# Side-chain changes at an antibody interface with a DUF3568 domain-containing protein

A polar protein surface poses a chemical problem: its charged and hydrogen-bonding groups are already well solvated, so a binder must repay the water it displaces. The site considered here, on a DUF3568 domain-containing protein from Flavobacteriaceae, was such a surface, with strands bordered by loops bearing acidic residues and lysines. The binder was an antibody Fv.

Target sequence: MMVAVSCSTTNSIVPSKYETVSSTTIDNDEYSSIYQILKSNFDDFPEKSNRKINYEKHNEDYSFQIRLKKNHFKMKYSSDKGYNDKINSIKSKIENIVK

Starting design: VH: QVQLVQSGAEVKKPGSSVKVSCKASGGTFRIRLISWVRQAPGQGLEWMGWIDRNFNKTNYAQKFQGRVIITADESSNTAYMELNSLKSEDTAVYYCAKMFTFDELLFGVTREGYRAIWGQGTMVTVSS VL: DIVLTQTPLSLPVSLGDQASISCRSSQSVVDSDGNNMLHWYLQKPGQSPKLLIYKASNRASGVPDRFSGSGSGTDFTLKISRVEAEDLGVYFCSQTDEDARRTFGAGTKLELK

This is the structural model for those sequences.
Amino acid sequence: MMVAVSCSTTNSIVPSKYETVSSTTIDNDEYSSIYQILKSNFDDFPEKSNRKINYEKHNEDYSFQIRLKKNHFKMKYSSDKGYNDKINSIKSKIENIVK
Amino acid sequence: QVQLVQSGAEVKKPGSSVKVSCKASGGTFRIRLISWVRQAPGQGLEWMGWIDRNFNKTNYAQKFQGRVIITADESSNTAYMELNSLKSEDTAVYYCAKMFTFDELLFGVTREGYRAIWGQGTMVTVSS
Amino acid sequence: DIVLTQTPLSLPVSLGDQASISCRSSQSVVDSDGNNMLHWYLQKPGQSPKLLIYKASNRASGVPDRFSGSGSGTDFTLKISRVEAEDLGVYFCSQTDEDARRTFGAGTKLELK
């Protein structure tokens, strides 16, 4: 279970780990829309090649993995600190596409 | 509070290998990214590599590529660093560290702010 | 690899003095999120390093406010407003790149005159 405690509280309950996994089937239009979101948010995101894209970022604050295929999208996020605002924004934009 | 406890000092001959353990204990969460750093006597710090335990992914400094193997055992909450083909120049204190993490307080409650968690160090002496 | 150059390498002080240590990087340490990924550690004899300052200017937990960090891009400074005996030791700057790879400066020994 994911439980996030706001910086403005001193509550005694803090999650042991902050994780998100999203996985969904997508169509061609959704693929293109998701690609543009990802390309616009990551300078080093791979150029479109009509093959599956695996993108990873492992830094001080979090680890982030994208798998984008013609018919499938998967996102995995893990952090010891909390949910990153940029990653959450990207996740929300993608969720709006694949409703 | 999270602590990193390392295996004891070792004396090794040139050409042999060493495997240092680093057990995480305490606290209410797992440490994601564990780094290994060494320090030769009287000298500075040298980053060797890390393991991302949540993705089972490693990253090694180029100097150690091909000689270092960093692994983790999820069941024992322990990371390992193995250094092969030892030379006298590998004589150093070897540390495991979470170099950038939350400060963990009483009963595993995390306060705002950051700290680092370093193991106590493992002296490895390579001599003939 | 990003090279960090610390100056001075040795800094003799009297207790109560202000101390200033410089760290310059061979290239920018700003990450894709805009953070200056430059950190400061203190290592006392026989001990593991301890984090003092993270991301250029933020004090780590439990670090007294007499320690401050500043700078951006490639040029960084650690200041101690009033040196106390417990502050003696070797100070290292360290950087973290976008893949969490790290390098360290050679260190600055803060010692009594």

All structures and binding outcomes were computed, not measured. Numbering ran sequentially along each chain, without an antibody numbering scheme. Binder residues are labelled heavy or light, and all others belong to the target. Each mutant was made from and compared with the parent, the best design up to that point.

## The light chain near Asn59 and Glu60

With light T96V, predicted affinity fell far below the parent's. Light Thr96 had lain against Glu60 and hydrogen-bonded to it. Valine is similar in shape but lacks the hydroxyl. The mutant gave no reliable pose, so whether that bond accounted for the loss was unclear.

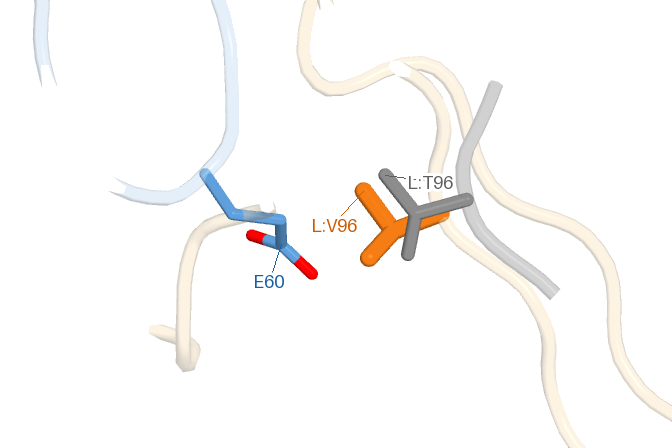
Light T96V near Glu60, laid onto the parent's pose, with the old side chain gray, the new one orange and target residues blue. These views use one predicted model apiece and draw its polar contacts as dashes; only those that persist from model to model count as bonds in the text.

The mutant combining heavy F29L and light T96I was predicted to bind about as well as the parent. Heavy Phe29 had rested on Ser16, whereas the leucine only grazed Asp80. Light Ile96 touched Glu60 without a hydrogen bond. The pose shifted and light Asp99 gained a salt bridge to Lys57, perhaps offsetting the losses. The parent was kept.

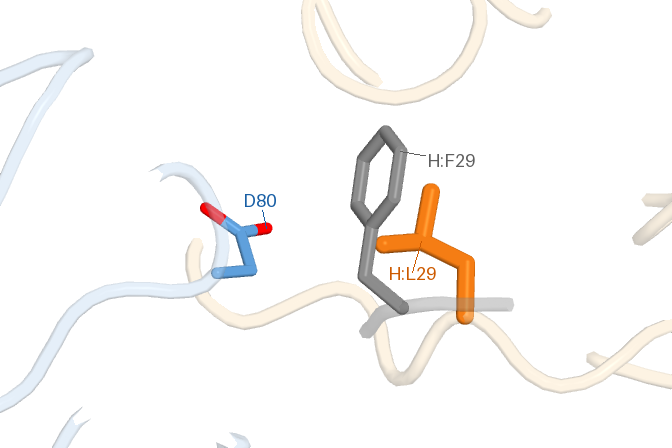
Heavy F29L near Asp80, with the parent laid onto the new pose.

Heavy F100D, heavy Y114N and light A100P together likely made the binder much looser. No dependable pose emerged. Heavy Phe100 had skirted Glu60 and Asp61, which might repel an aspartate, and light Ala100 had sat against Asn59, where proline could distort the loop. Heavy Tyr114 had made no steady contact. The three effects could not be separated.

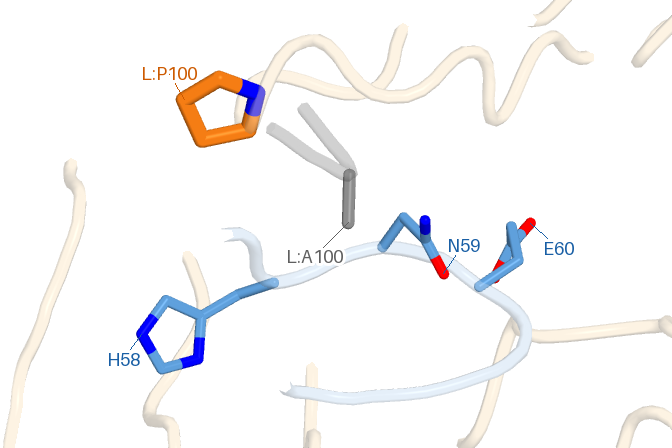
Light A100P on the parent's pose, with His58, Asn59 and Glu60.

## Heavy CDR-H1 and CDR-H2 on the strands

For heavy F55L, K57M and V109L, the prediction was far looser binding. Heavy Phe55 had spread across His58, Ser63, Gln65, Lys76 and Ser78, while heavy Lys57 had touched His58 and formed a salt bridge with Glu56. Heavy Val109 had no regular partner. The changes removed both a flat ring and a charge, and either might explain why the pose became uncertain.

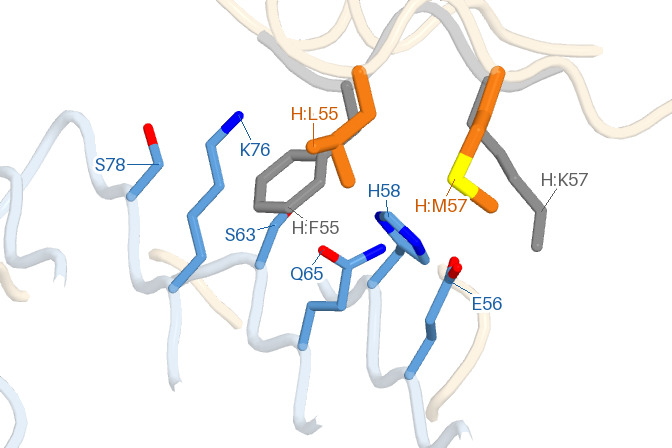
Heavy F55L and K57M on the parent's pose, with Glu56, His58, Ser63, Gln65, Lys76 and Ser78.

Modelling heavy R32G suggested much poorer binding. The arginine had hydrogen-bonded to Ser63 and the backbones of Asn59 and Glu60, and had lain along Tyr62 and Ser78. Its own backbone had bonded to Asp80. Glycine has no side chain to replace the guanidinium's several donors, which plausibly explained the lack of a settled pose.

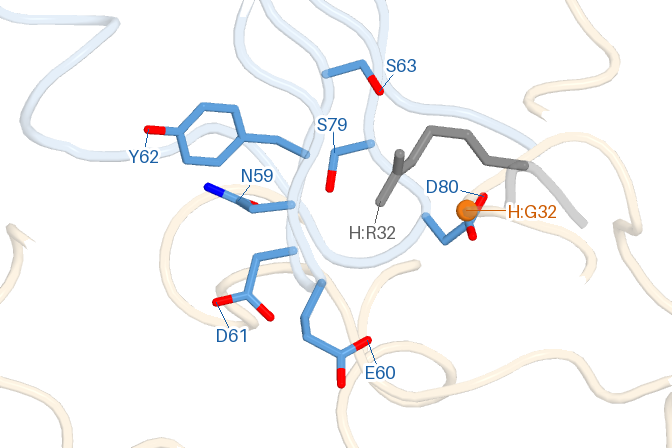
Heavy R32G on the parent's pose, with Asn59, Glu60, Tyr62, Ser63 and Asp80.

Given heavy I31V, F55Y and Y114M, binding was expected to diminish sharply. Heavy Ile31 had only brushed Asp80, and heavy Tyr114 had no stable contact. The added hydroxyl at heavy position 55 was thus the likeliest suspect, although this mutant, which could not be placed reliably, did not isolate it.

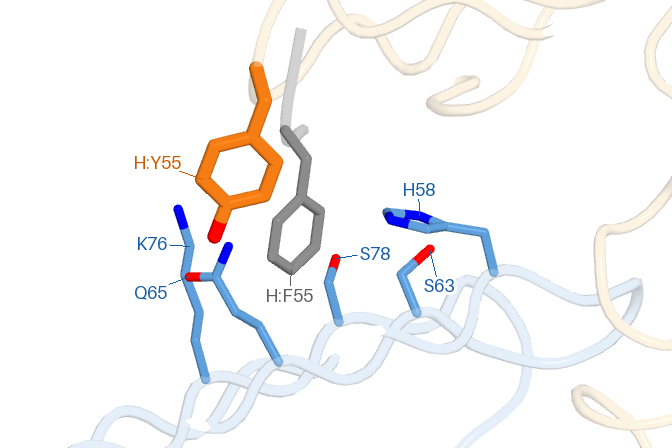
Heavy F55Y on the parent's pose, with His58, Ser63, Gln65, Lys76 and Ser78.

With heavy W50N and K57R, predicted affinity was greatly lowered. Both original side chains had leaned on His58, and the lysine had also paired with Glu56. Arginine retained the charge, but asparagine offered little of tryptophan's broad surface. Poorer cover of His58 was one possible cause, although no trustworthy pose was available to confirm it.

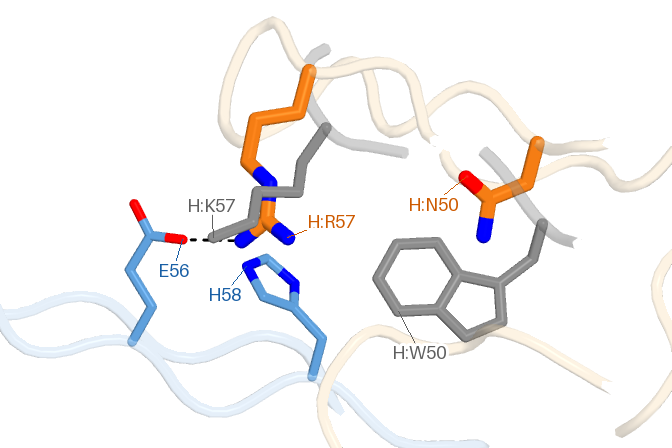
Heavy W50N and K57R, with Glu56 and His58.

## The CDR3 loops and the heavy-chain contacts beside them

The mutant carrying heavy F102Y and light E98D was a stronger predicted binder and became the parent. Heavy Tyr102 lay against Lys81, as the phenylalanine had. Light Asp98, like the longer glutamate, only grazed Lys57, His58 and Asn59. These unchanged contacts did not explain the gain.

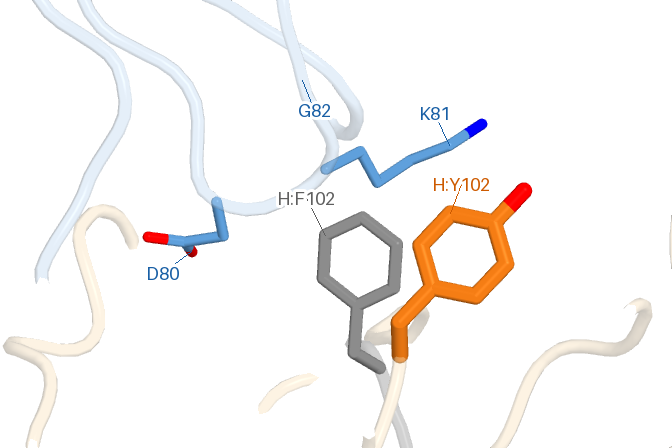
Heavy F102Y, with Asp80, Lys81 and Gly82.

Heavy F55Y alone likely made this parent much looser. The phenyl ring had been fitted among His58, Ser63, Phe64, Gln65, Lys76 and Ser78, and the tyrosine mutant had no well-defined pose. The site may have lacked room, or a hydrogen-bond partner, for a hydroxyl at the ring's tip.

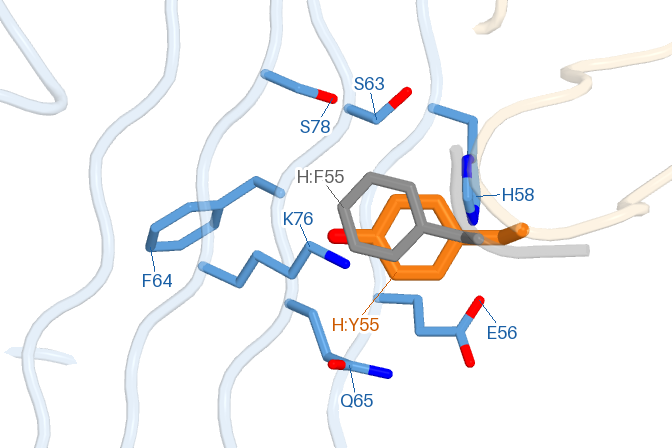
Heavy F55Y, with His58, Ser63, Phe64, Gln65, Lys76 and Ser78.

For heavy F29I, heavy R53P and light T96V, the prediction was tighter binding, and all three were carried forward. Heavy Ile29 gave up the phenylalanine's contacts with Pro15 and Ser16, and heavy position 53 made no steady contact before or after. Light Val96 settled against Glu60, which the threonine in this parent had scarcely reached.

The pose shifted. Heavy Arg32 gained a bond to the Tyr62 backbone, heavy Thr101 bonded to Asp80, and light Met37 met Glu60. Heavy Arg32 lost its backbone bond to Asp80, and both it and heavy Asn54 lost their packing against Ser78. No single change could be credited, but the effect of light Val96 apparently depended on its surroundings.

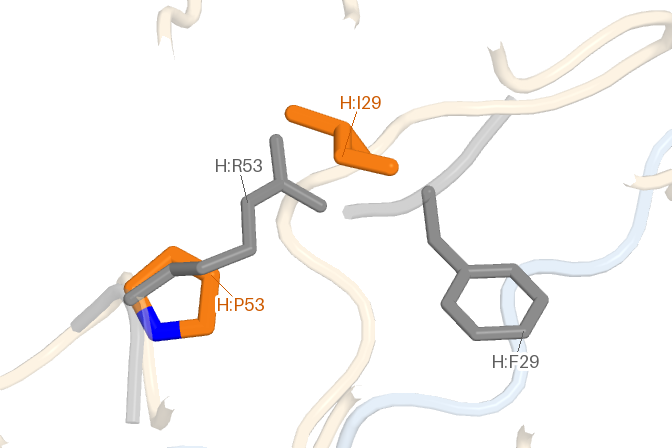
Heavy F29I and R53P, with the parent laid onto the new pose and no target residue near enough to draw.

Modelling the reversion light D98E suggested far poorer binding, with no credible pose. Light Asp98 had made only glancing contact with His58 and Asn59, which did not account for so large an effect. The shorter side chain may have suited the loop's conformation better.

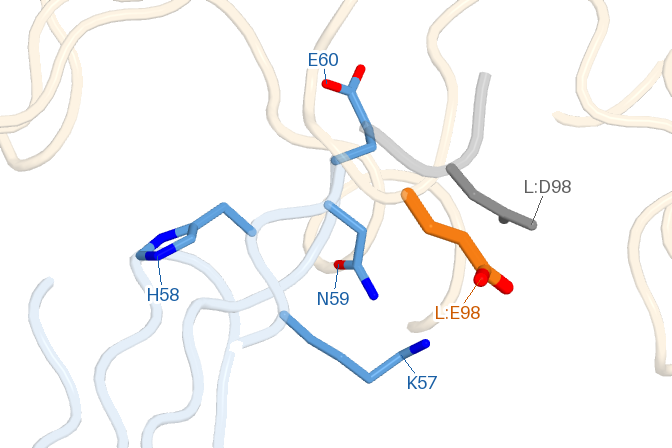
Light D98E on the parent's pose, with Lys57, His58, Asn59 and Glu60.

## The flank around Lys17 and Ser78

Given heavy N54S, Y102I and G108D, binding was expected to be greatly diminished. Heavy Asn54 had hydrogen-bonded to Ser78 and, through its backbone, to Lys76. Heavy Tyr102 had brushed Asp80 and Lys81, while heavy Gly108 had no lasting contact. Losing the ring or the flexible glycine could have reshaped CDR-H3, but the pose was too uncertain to tell.

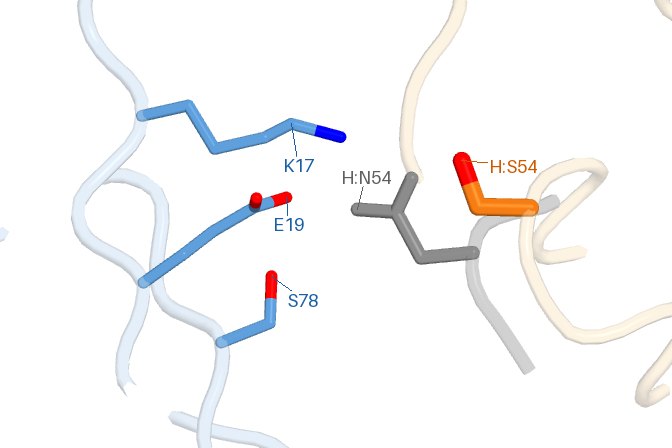
Heavy N54S on the parent's pose, with Lys17, Glu19 and Ser78.

With heavy N54S alone, predicted affinity was raised, and this mutant became the parent. Serine kept the backbone bond to Lys76 and gave up the bond to Ser78. The pose shifted, and heavy Glu104 formed a salt bridge with Lys17. The smaller residue may have allowed this rearrangement. The preceding loss therefore probably involved one or both CDR-H3 changes.

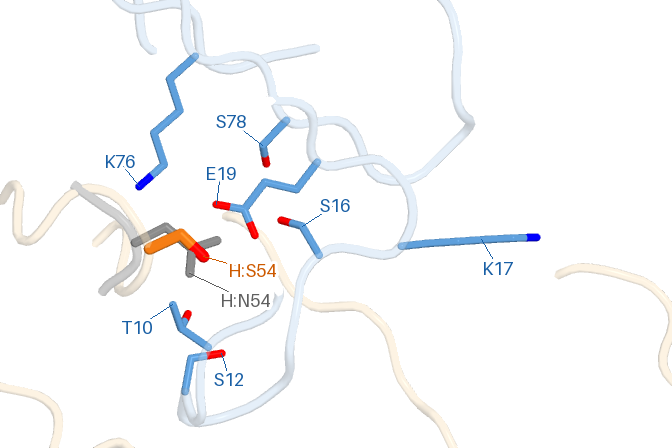
Heavy N54S, with Lys17, Glu19, Lys76 and Ser78.

## The acidic loop and the neighboring strand face

The mutant with heavy Y114E and light K55E was a far weaker predicted binder and gave no reliable pose. Heavy Tyr114 had only skimmed Lys81, but light Lys55 had formed a salt bridge with Asp61. Reversing that charge beside an acidic loop was the more plausible cause, though it was not tested alone.

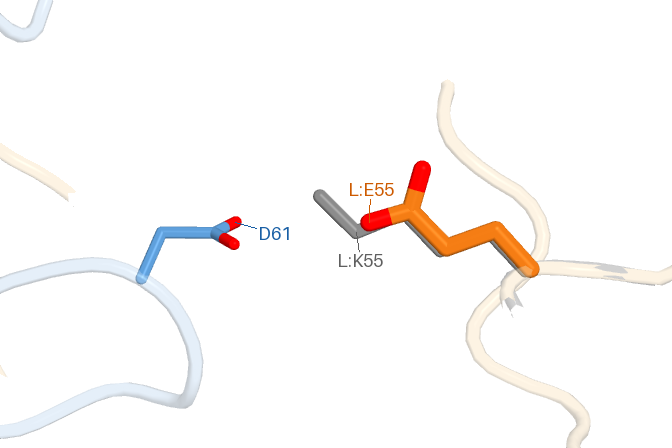
Light K55E on the parent's pose, with Asp61.

Heavy S54F with heavy F100N likely loosened binding greatly. Heavy Phe54 kept the backbone bond to Lys76 and added packing against Glu19, Lys76 and Ser78. Heavy Asn100 touched Glu60, as the phenylalanine had, and bonded to its backbone. In the shifted pose, heavy Phe55 reached Tyr77, heavy Arg32 regained Ser78, and heavy Tyr102 bonded to Lys81 but left Asp80. The salt bridge from heavy Glu104 to Lys17 was lost. Neither the new contacts nor the separation of light Asp31 from the like-charged Asp61 appeared to compensate.

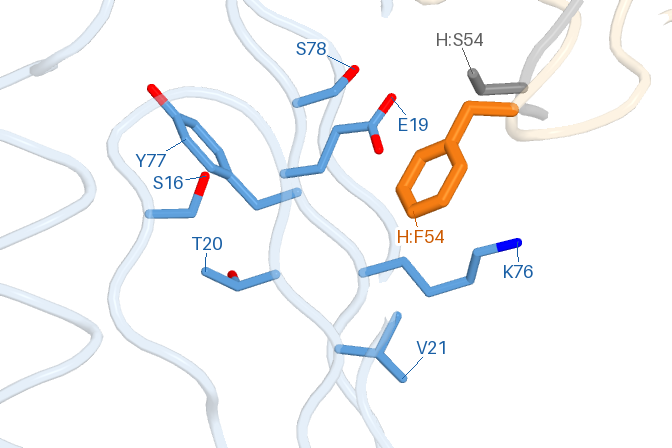
Heavy S54F, with Glu19, Lys76, Tyr77 and Ser78.

For heavy F55D and Y102H, the prediction was again much looser binding, without a dependable pose. Aspartate put a small, strongly solvated group where heavy Phe55 had covered the strands from His58 to Ser78. Histidine shrank the ring that had rested on Asp80 and Lys81. The former was probably costly, but the latter could also have contributed.

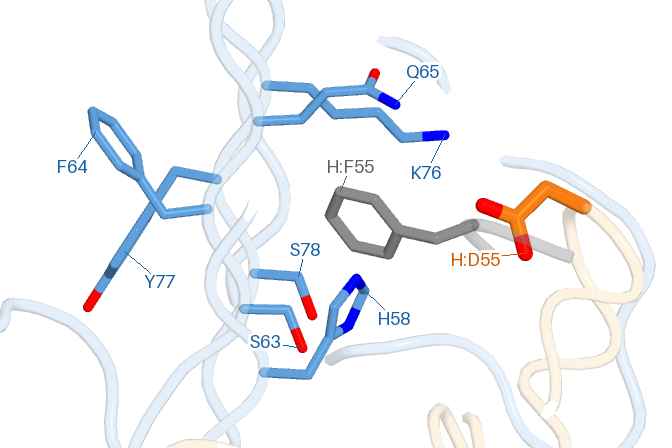
Heavy F55D on the parent's pose, with His58, Ser63, Gln65, Lys76 and Ser78.

Modelling heavy R32G in this parent suggested far poorer binding. The arginine had bonded to Ser63 and the backbones of Asn59, Glu60 and Tyr62, and had also lain against Ser79 and Asp80. Glycine merely grazed Asp80, and the binder adopted a different pose, consistent with the arginine anchoring its orientation.

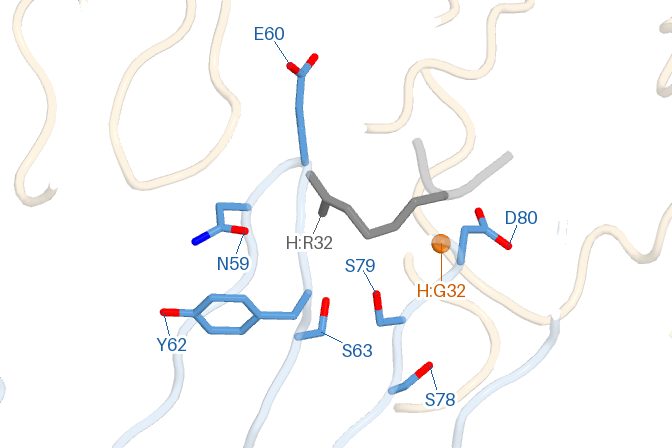
Heavy R32G, with Asn59, Glu60, Tyr62, Ser63, Ser79 and Asp80.

## The final interface

The best design carried heavy F29I, R53P, N54S and F102Y with light T96V and E98D. It was predicted to bind far better than the starting design, with a confidently modelled interface.

Final design: VH: QVQLVQSGAEVKKPGSSVKVSCKASGGTIRIRLISWVRQAPGQGLEWMGWIDPSFNKTNYAQKFQGRVIITADESSNTAYMELNSLKSEDTAVYYCAKMFTYDELLFGVTREGYRAIWGQGTMVTVSS VL: DIVLTQTPLSLPVSLGDQASISCRSSQSVVDSDGNNMLHWYLQKPGQSPKLLIYKASNRASGVPDRFSGSGSGTDFTLKISRVEAEDLGVYFCSQVDDDARRTFGAGTKLELK

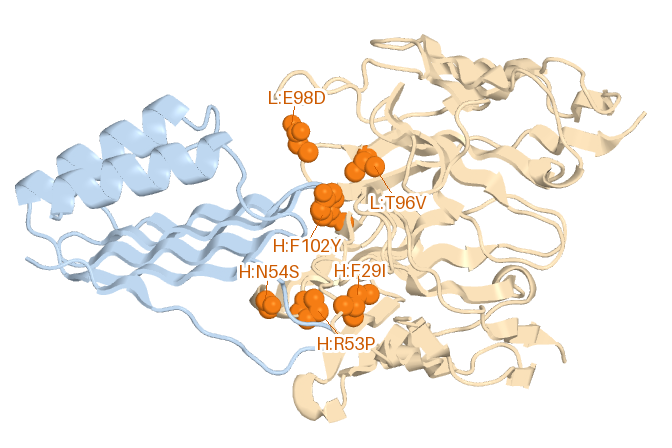
The final complex, with the target pale blue, the binder pale orange and side chains differing from the start as orange spheres.

The predictions favored two anchors: arginine at heavy position 32, bonding to Ser63 and the nearby loop backbone, and phenylalanine at heavy position 55, covering the strands. Heavy Trp50, Asp52 and Lys57 surrounded His58. Complementary charges paired light Arg102 with Glu60, light Lys55 with Asp61, heavy Lys98 with Asp80 and heavy Glu104 with Lys17, although none of these residues was changed alone.

Single changes favored the smaller serine over asparagine at heavy position 54, and aspartate over glutamate at light position 98. Tyrosine at heavy position 102 and valine at light position 96 were favored only alongside other changes, and that valine alone had fared much worse in the starting design. The predictions argued against removing the side chain of heavy Arg32 or adding a hydroxyl to heavy Phe55. Less directly, they disfavored non-aromatic residues at heavy positions 50 and 55, bulk at heavy position 54, and new negative charge facing Glu60 and Asp61.